Mutations in a nanobody designed against a HicB-like antitoxin

The starting design is a 120-residue nanobody modelled against a HicB-like antitoxin domain-containing protein from Synergistales, where it lies across a helix and the neighbouring strands. All structures and binding outcomes here come from computation, and none is measured. Residues are numbered sequentially along each chain, not by an antibody scheme.

Target: MKRGKDVRVYPALLSEEGTYVNVRFPDLPGCVTFGEGYADAIVSARDALGGHLLCLEEDRDPLPVPTPVGKLRPEEGEVTVLIDVRLDTLRKEESQKSVSKNVTIPRWLNELALEAHVNFSSTLQEALRERLGV

Starting design: QVQLVESGGGMVQPGGSLRLSCAASGFTFSDYIMSWVRRAPGKGPEWVSSISAKGRKALYADSVKGRFTISRDNAKNTLYLQMNSLKPEDTALYYCAKGKYGSLFYGNDWGQGTQVTVSS

Predicted starting complex, target first:
């Protein structure tokens, strides 16, 4: 039985510039980054790729089809590296972010809650989960 | 030709606020993810924030979450960064970048930047 896996792989072109390694994604114009050395550059590349794909998804733009490695035309000094991301993991991490909400409650209720040292955030989350059956 | 012109920098005290603007031309602004990147004295560039082409998604570095807000106006081809609760470590030259980052190697993704100085 297959389990949630939404792995996307795109080729990146890496090139050295002093102590930095530049990264570009030929299929994702504007998805560029760099790192100090190759190891850092690969970590940065994965972060940049993941962020770029989330932006495309949230805008409901199509994800481009990756160019096969054999069809790439690297410029002089560029090295090809395949970078993968788990979109299912990235979406889950994004959905778990906290947001702030401004709410108004009666003064008497606020005073009682403060005296009892109520955690407003957790109390609100518990009530919402119960209401929504989650 | 791509042109990115940053403005709105200045000197503020800790806890102050600034709003940066970036006027974009030479490309279809609404088709691109846009970013803010900063370079502190003696340091390499640091990604600050990105916003999706249609503006539905914003991403932030951990160091600025909750304090900075990226936005865009696609009708005016302008990118914004609202910076609140500024700290001395936010002192940097701030660049608007086409895409997730600007590349050091491909040079044409950066403007001249706008200086932000936070001093006590």
């Amino acid at each position: 039985m297959k389990r949630g896996k939404d792995v996307r792989v795109y080729p990146a072109l890496l090139s050295e510039e002093g102590t930095y390694v530049n990264v570009r994604f030929p299929d994702l114009p504007g998805c560029v980054t760099f790192g100090e050395g190759y190891a850092d550059a690969i970590v940065s590349a994965r972060d940049a790729l993941g962020g770029h794909l989330l932006c495309l998804e949230e805008d409901r733009d199509p994800l481009p089809v990756p160019t096969p490695v054999g069809k790439l035309r690297p410029e002089e000094g560029e090295v090809t590296v395949l970078i993968d991301v788990r979109l299912d993991t990235l979406r889950k991490e994004e959905s778990q972010k906290s947001v702030s909400k401004n709410v108004t409650i009666p003064r008497w209720l606020n005073e009682l809650a403060l005296e009892a040292h109520v955690n407003f955030s957790s109390t609100l989350q518990e009530a919402l989960r119960e209401r929504l059956g989650v | 030709q791509v042109q990115l012109v940053e403005s709105g920098g200045g000197m503020v005290q800790p806890g102050g606020s600034l709003r940066l603007s970036c006027a974009a031309s030479g490309f279809t602004f609404s088709d691109y993810i846009m970013s803010w990147v900063r370079r502190a004295p003696g340091k390499g560039p640091e990604w600050v924030s990105s916003i999706s082409a249609k503006g539905r998604k914003a991403l932030y570095a951990d160091s600025v979450k909750g304090r900075f807000t990226i936005s865009r106006d696609n009708a005016k081809n302008t990118l914004y960064l609202q910076m609140n609760s500024l700290k001395p470590e936010d002192t940097a030259l701030y660049y608007c970048a086409k895409g997730k980052y600007g590349s050091l190697f491909y040079g044409n993704d950066w403007g001249q930047g706008t200086q932000v100085t936070v001093s006590s």

The binder's CDR1 and CDR2 meet the helix: I33 rests against target H52 and C55, while binder residues 52 to 54 hydrogen-bond to target D59. CDR3 makes backbone hydrogen bonds with target G30 and V32 and extends over the strands at target Y20, N22 and R24. This is the first working design, and each trial mutates the working design and is compared with it.

Trial 1. K57R with K100L is likely a wash. In CDR2, arginine keeps the salt bridge to target E94 but no longer packs against that residue. In CDR3, leucine keeps the backbone bond to target G30 and extends the side-chain contact from target A48 to G51 and H52. The mutations may each be neutral or may offset one another, and neither is kept.

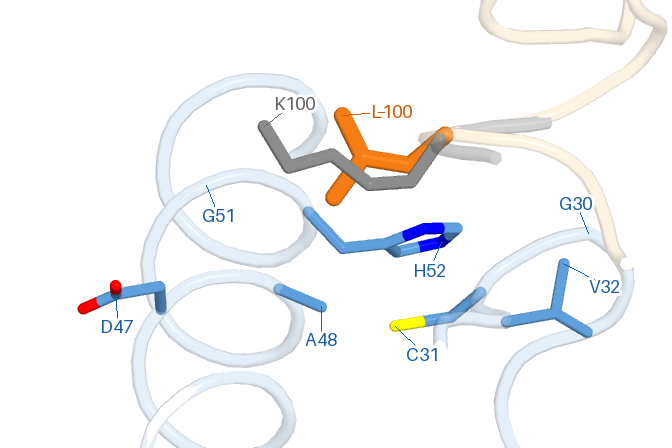
K100L is shown near target G30, A48, G51 and H52, with the old side chain gray, the new one orange and target residues blue. Dashes in these pictures mark polar contacts in a single prediction; the description keeps to bonds found in a majority of the models.

Trial 2. With K54H, predicted binding drops sharply. In the working design, this CDR2 lysine lies against target D59, hydrogen-bonds to it and forms a salt bridge with target D61. The variant cannot be placed reliably on the target and is dropped. Histidine is shorter and mostly uncharged, so loss of the salt bridge is a plausible cause.

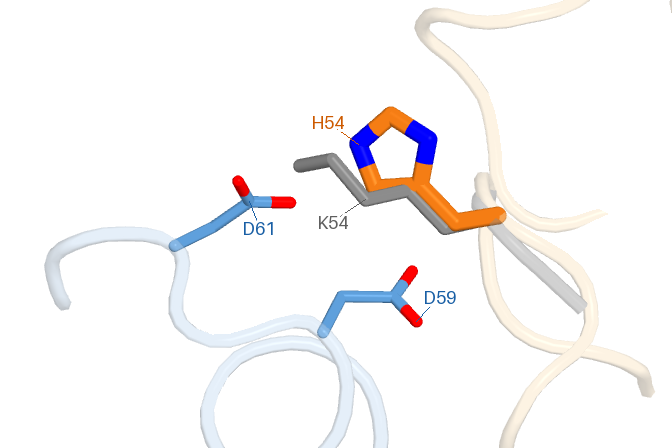
K54H is shown beside target D59 and D61, with the variant laid onto the earlier design's pose.

Trial 3. Carrying I33N, the binder is predicted to fall far short of the working design. The CDR1 isoleucine covers target H52 and C55, whereas the variant has no dependable binding position. A polar amide is probably a poor replacement for a branched hydrocarbon on this face of the helix. I33 stays.

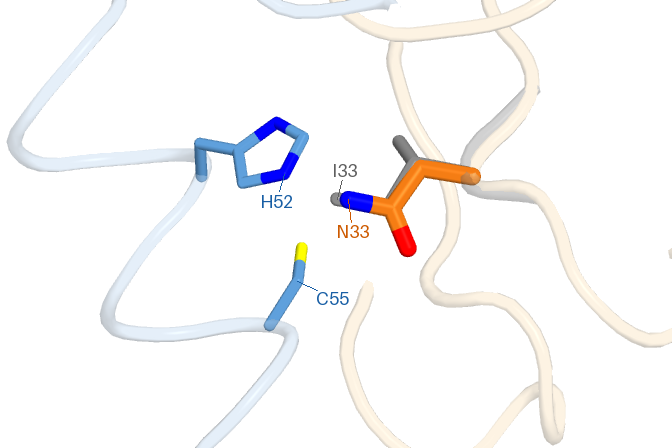
I33N is shown beside target H52 and C55, with the variant laid onto the earlier design's pose.

Trial 4. K57L is likely an improvement. Leucine gives up the salt bridge to target E94, but keeps the packing against target C55, E58 and E94 and adds target L54. Elsewhere, binder F105 gains contact with target Y20. Nonpolar contact with the helix appears to be worth more here than the charge pair, and K57L enters the working design.

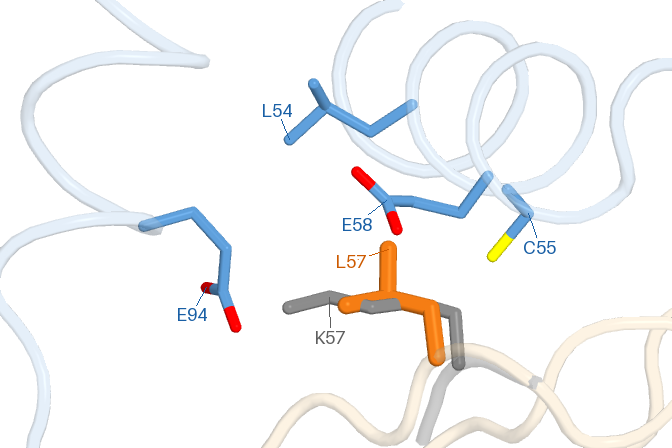
K57L is shown with target L54, C55, E58 and E94.

Trial 5. With A53N and F105M, modelled binding drops. Binder position 53 bonds to target D59 through its backbone, and asparagine preserves that bond. In CDR3, phenylalanine spans target E17, Y20 and N22, of which methionine retains only N22. The narrower coverage of the strands may explain the loss, although the mutations are not tested separately. Both are discarded.

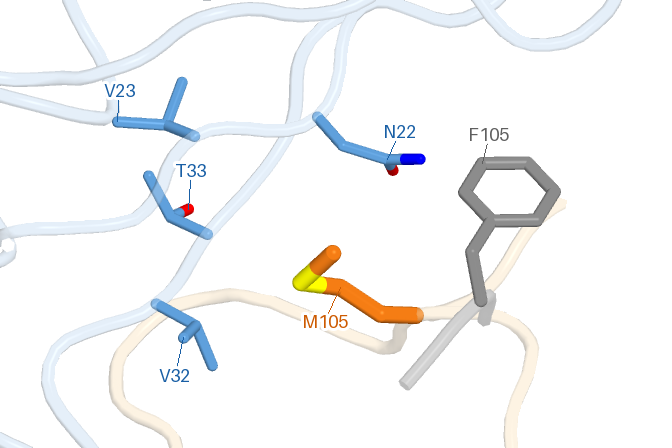
F105M is shown near target N22, V23, V32 and T33, with the old binder laid onto the new pose.

Trial 6. Carrying G102M and F105R, the binder is predicted to outperform the working design. Position 102 only grazes the target as either glycine or methionine. Arginine at 105 leaves target E17 and Y20 but stays against N22, and it adds hydrogen bonds to target S15 and the E76 backbone and a salt bridge to target E75. Binder S103 also gains contact with target V32, and the binder's L104 backbone bonds to target N22. A long, positive side chain plausibly suits this polar, acidic patch, but the gain belongs to the pair, and both are carried forward.

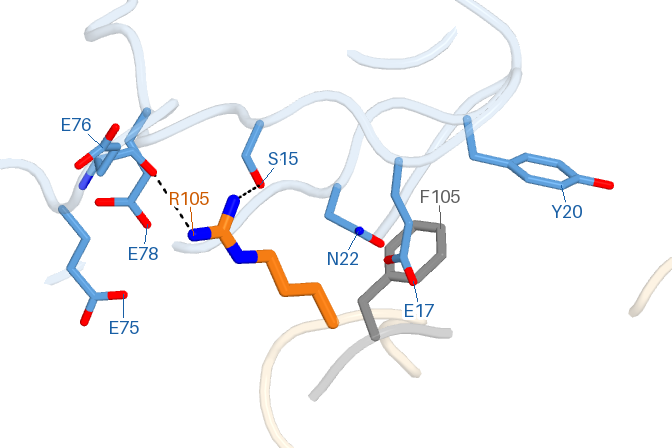
F105R is shown with target S15, E17, Y20, N22, E75 and E76.

Trial 7. S52R with A58I is likely a large setback. Binder S52 sits against target C55 and hydrogen-bonds to target D59, while binder A58 hardly reaches target E94. The variant has no reliable placement, so its contacts are unknown. Arginine may be too large for the serine's space, though isoleucine could also contribute. Neither is kept.

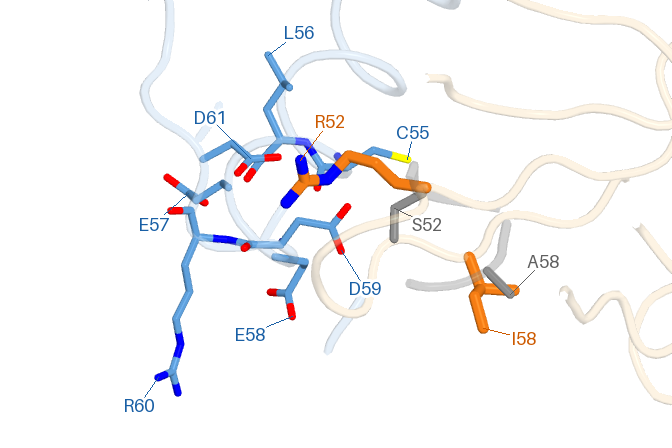
S52R and A58I are shown near target C55, E58 and D59, with the variant laid onto the earlier design's pose.

Trial 8. With K54H, now made in the updated working design, predicted binding again drops sharply. This time the contacts can be read: histidine keeps the backbone bond and packing at target D59 but loses the salt bridge to target D61. This supports the inference that position 54 needs a positive charge with enough reach. K54 stays.

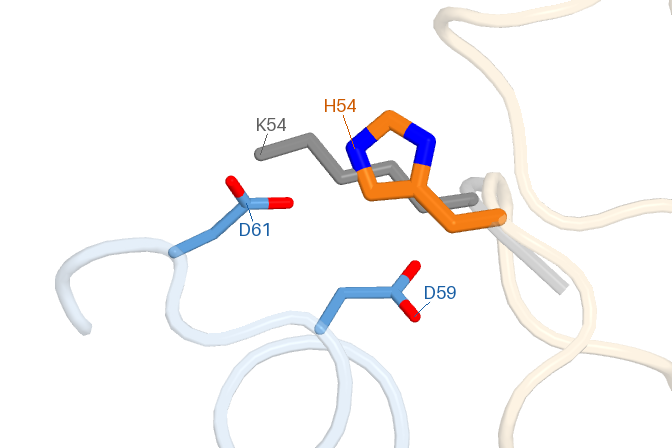
K54H is shown with target D59 and D61.

Trial 9. Carrying G99S and Y106V, the binder is predicted to underperform the working design. In CDR3, serine makes firmer contact with target G30 than glycine does. The tyrosine at 106 hydrogen-bonds to target S15 and E78 and lies over target N22, V23 and R24, whereas valine makes no lasting contact. Either the missing ring or the loss of glycine's flexibility could be responsible, and the pair is dropped.

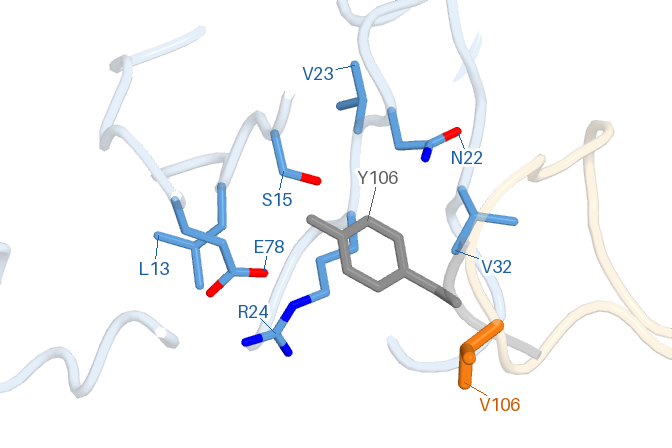
Y106V is shown with target S15, N22, V23, R24 and E78.

Trial 10. Y106S is likely a setback. Serine has a hydroxyl, as tyrosine does, but seems too short to bring it to target S15 and E78. It also loses the packing along target N22 to R24 and has no persistent contact of its own. Y106 stays.

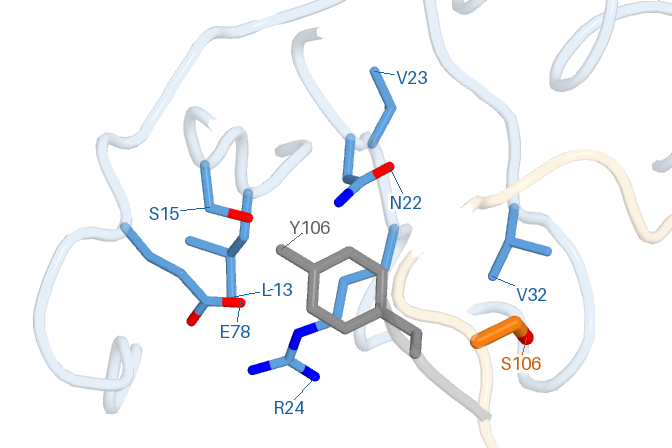
Y106S is shown with target S15, N22, V23, R24 and E78.

Trial 11. With S52Y, computed binding drops steeply. The serine fits against target C55 while bonding to target D59, and no trustworthy complex emerges when tyrosine replaces it. This trial isolates position 52 and, in agreement with trial 7, suggests that there is little room for a large side chain. S52 stays.

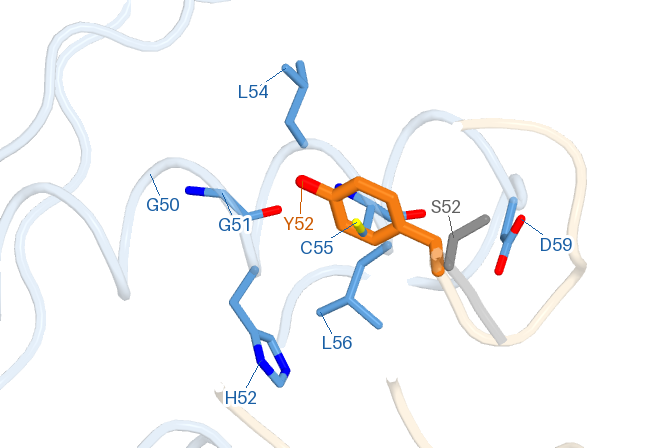
S52Y is shown near target H52, C55 and D59, with the variant laid onto the earlier design's pose.

Trial 12. Carrying G55T, the binder is expected to underperform the working design. Both residues only brush target D59, so the contacts do not explain the result. Glycine may permit a CDR2 turn that a beta-branched threonine strains. G55 stays.

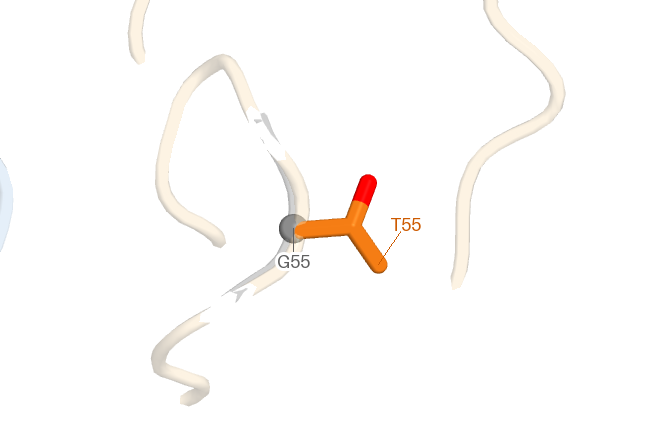
G55T is shown with no target residue close enough to be drawn.

Trial 13. Y106V alone is likely a wash. Valine again gives up the tyrosine's contacts with target S15, N22 to R24 and E78. Binder S103 also loses target V32, and binder R105 loses its bonds to target S15 and E75. The contacts do not explain why the prediction holds. The result suggests that the setback in trial 9 involves G99S, alone or in combination, and that lost tyrosine contacts cannot fully account for trial 10. Valine's nonpolar, branched shape may support the loop better than serine does. The working design keeps Y106.

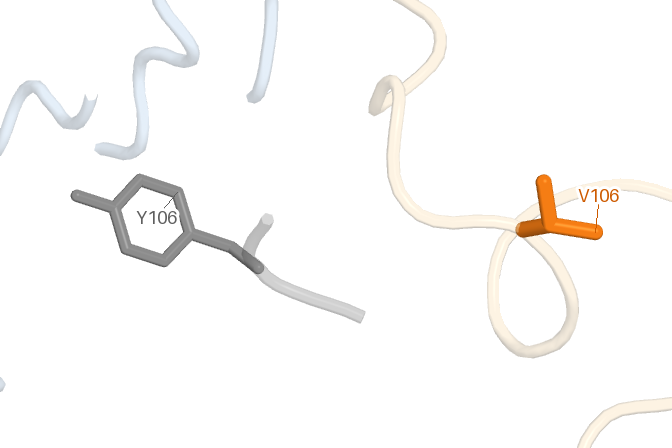
Y106V is shown with the old binder laid onto the new pose and no target residue close enough to be drawn.

Trial 14. With K100F, predicted binding rises. Phenylalanine keeps the backbone bond to target G30 and the contacts with target A48 and G51, and it also reaches target H52. A flat ring probably covers the small alanine and glycine of this helix better than lysine does. Leucine reaches the same residues in trial 1 without a gain, so either the ring itself matters or K57R masks a benefit there. K100F is carried forward.

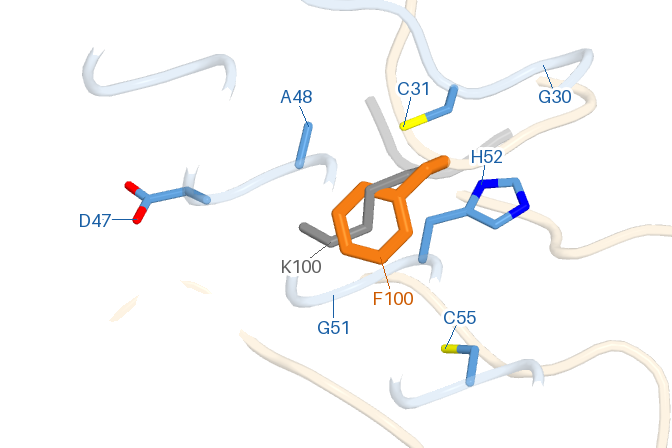
K100F is shown with target G30, A48, G51 and H52.

Trial 15. Carrying Y101F, the binder is predicted to perform like the working design. The CDR3 ring stays against target T33 and exchanges contacts with target V32 and A48 for contact with F34. The hydroxyl appears dispensable, but removing it brings no clear gain, and Y101 stays.

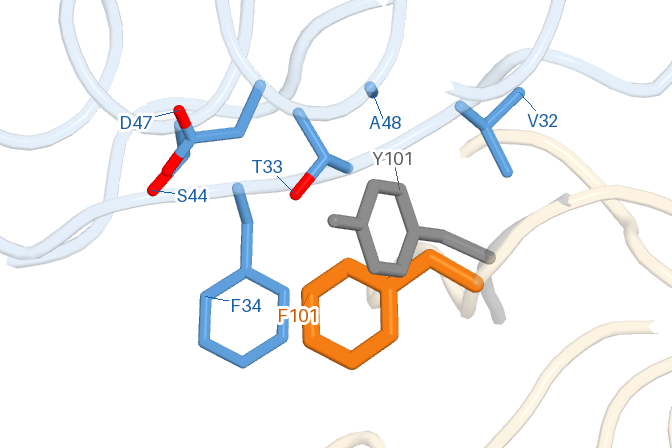
Y101F is shown with target V32, T33, F34 and A48.

Trial 16. L59G with R105N is likely a large setback. In CDR2, glycine removes the leucine's contact with target G51. In CDR3, asparagine touches and hydrogen-bonds to target E17, replacing the arginine's contacts with target S15 and N22. Uncovering the helix and losing the long, charged side chain could each be costly, and their shares cannot be separated. Neither mutation is kept.

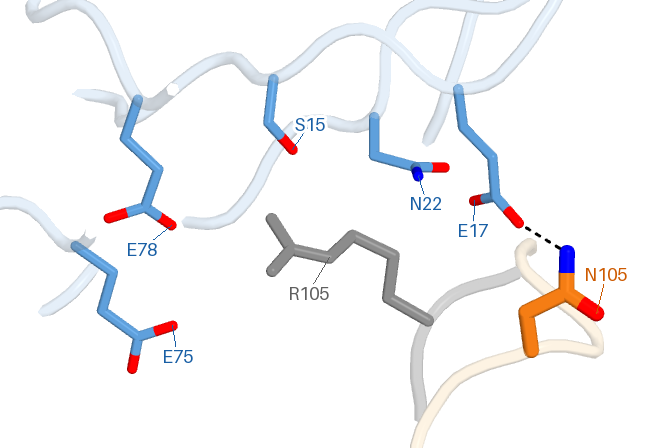
R105N is shown with target S15, E17, N22 and E75.

The best design overall carries K57L, K100F, G102M and F105R. Its interface is modelled with confidence, and it is predicted to bind far better than the starting design.

Final design: QVQLVESGGGMVQPGGSLRLSCAASGFTFSDYIMSWVRRAPGKGPEWVSSISAKGRLALYADSVKGRFTISRDNAKNTLYLQMNSLKPEDTALYYCAKGFYMSLRYGNDWGQGTQVTVSS

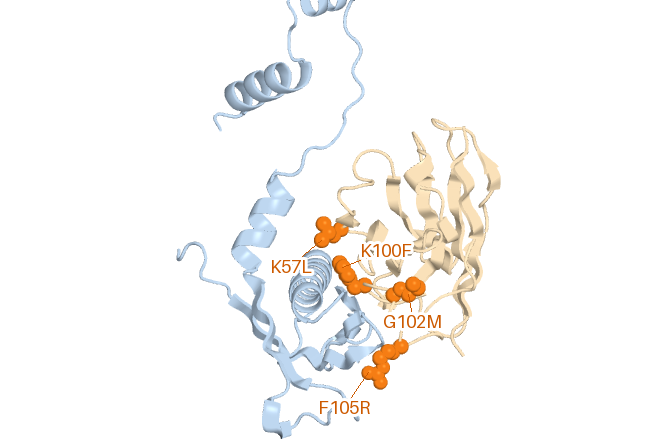
The final complex is shown with the target pale blue, the binder pale orange and the side chains of K57L, K100F, G102M and F105R as orange spheres.

Against this target, the predictions favor nonpolar cover for the helix from A48 to C55, supplied by binder I33, L57 and F100, and probably L59. At the acidic end of that helix, they favor a small hydrogen-bonding residue at binder position 52 for target D59, a lysine at 54 to reach target D61, and a glycine at 55. Over the strands, they accept either tyrosine or phenylalanine at binder position 101. They also favor arginine at 105, against target S15 and N22, although its benefit is seen only together with M102 and its salt bridge to target E75 is absent from the final model. Binder position 106 tolerates valine in place of tyrosine, but not serine. The changes the predictions most clearly advise against are bulk at binder position 52, histidine at 54, asparagine at 33, and shortening 59 and 105 together.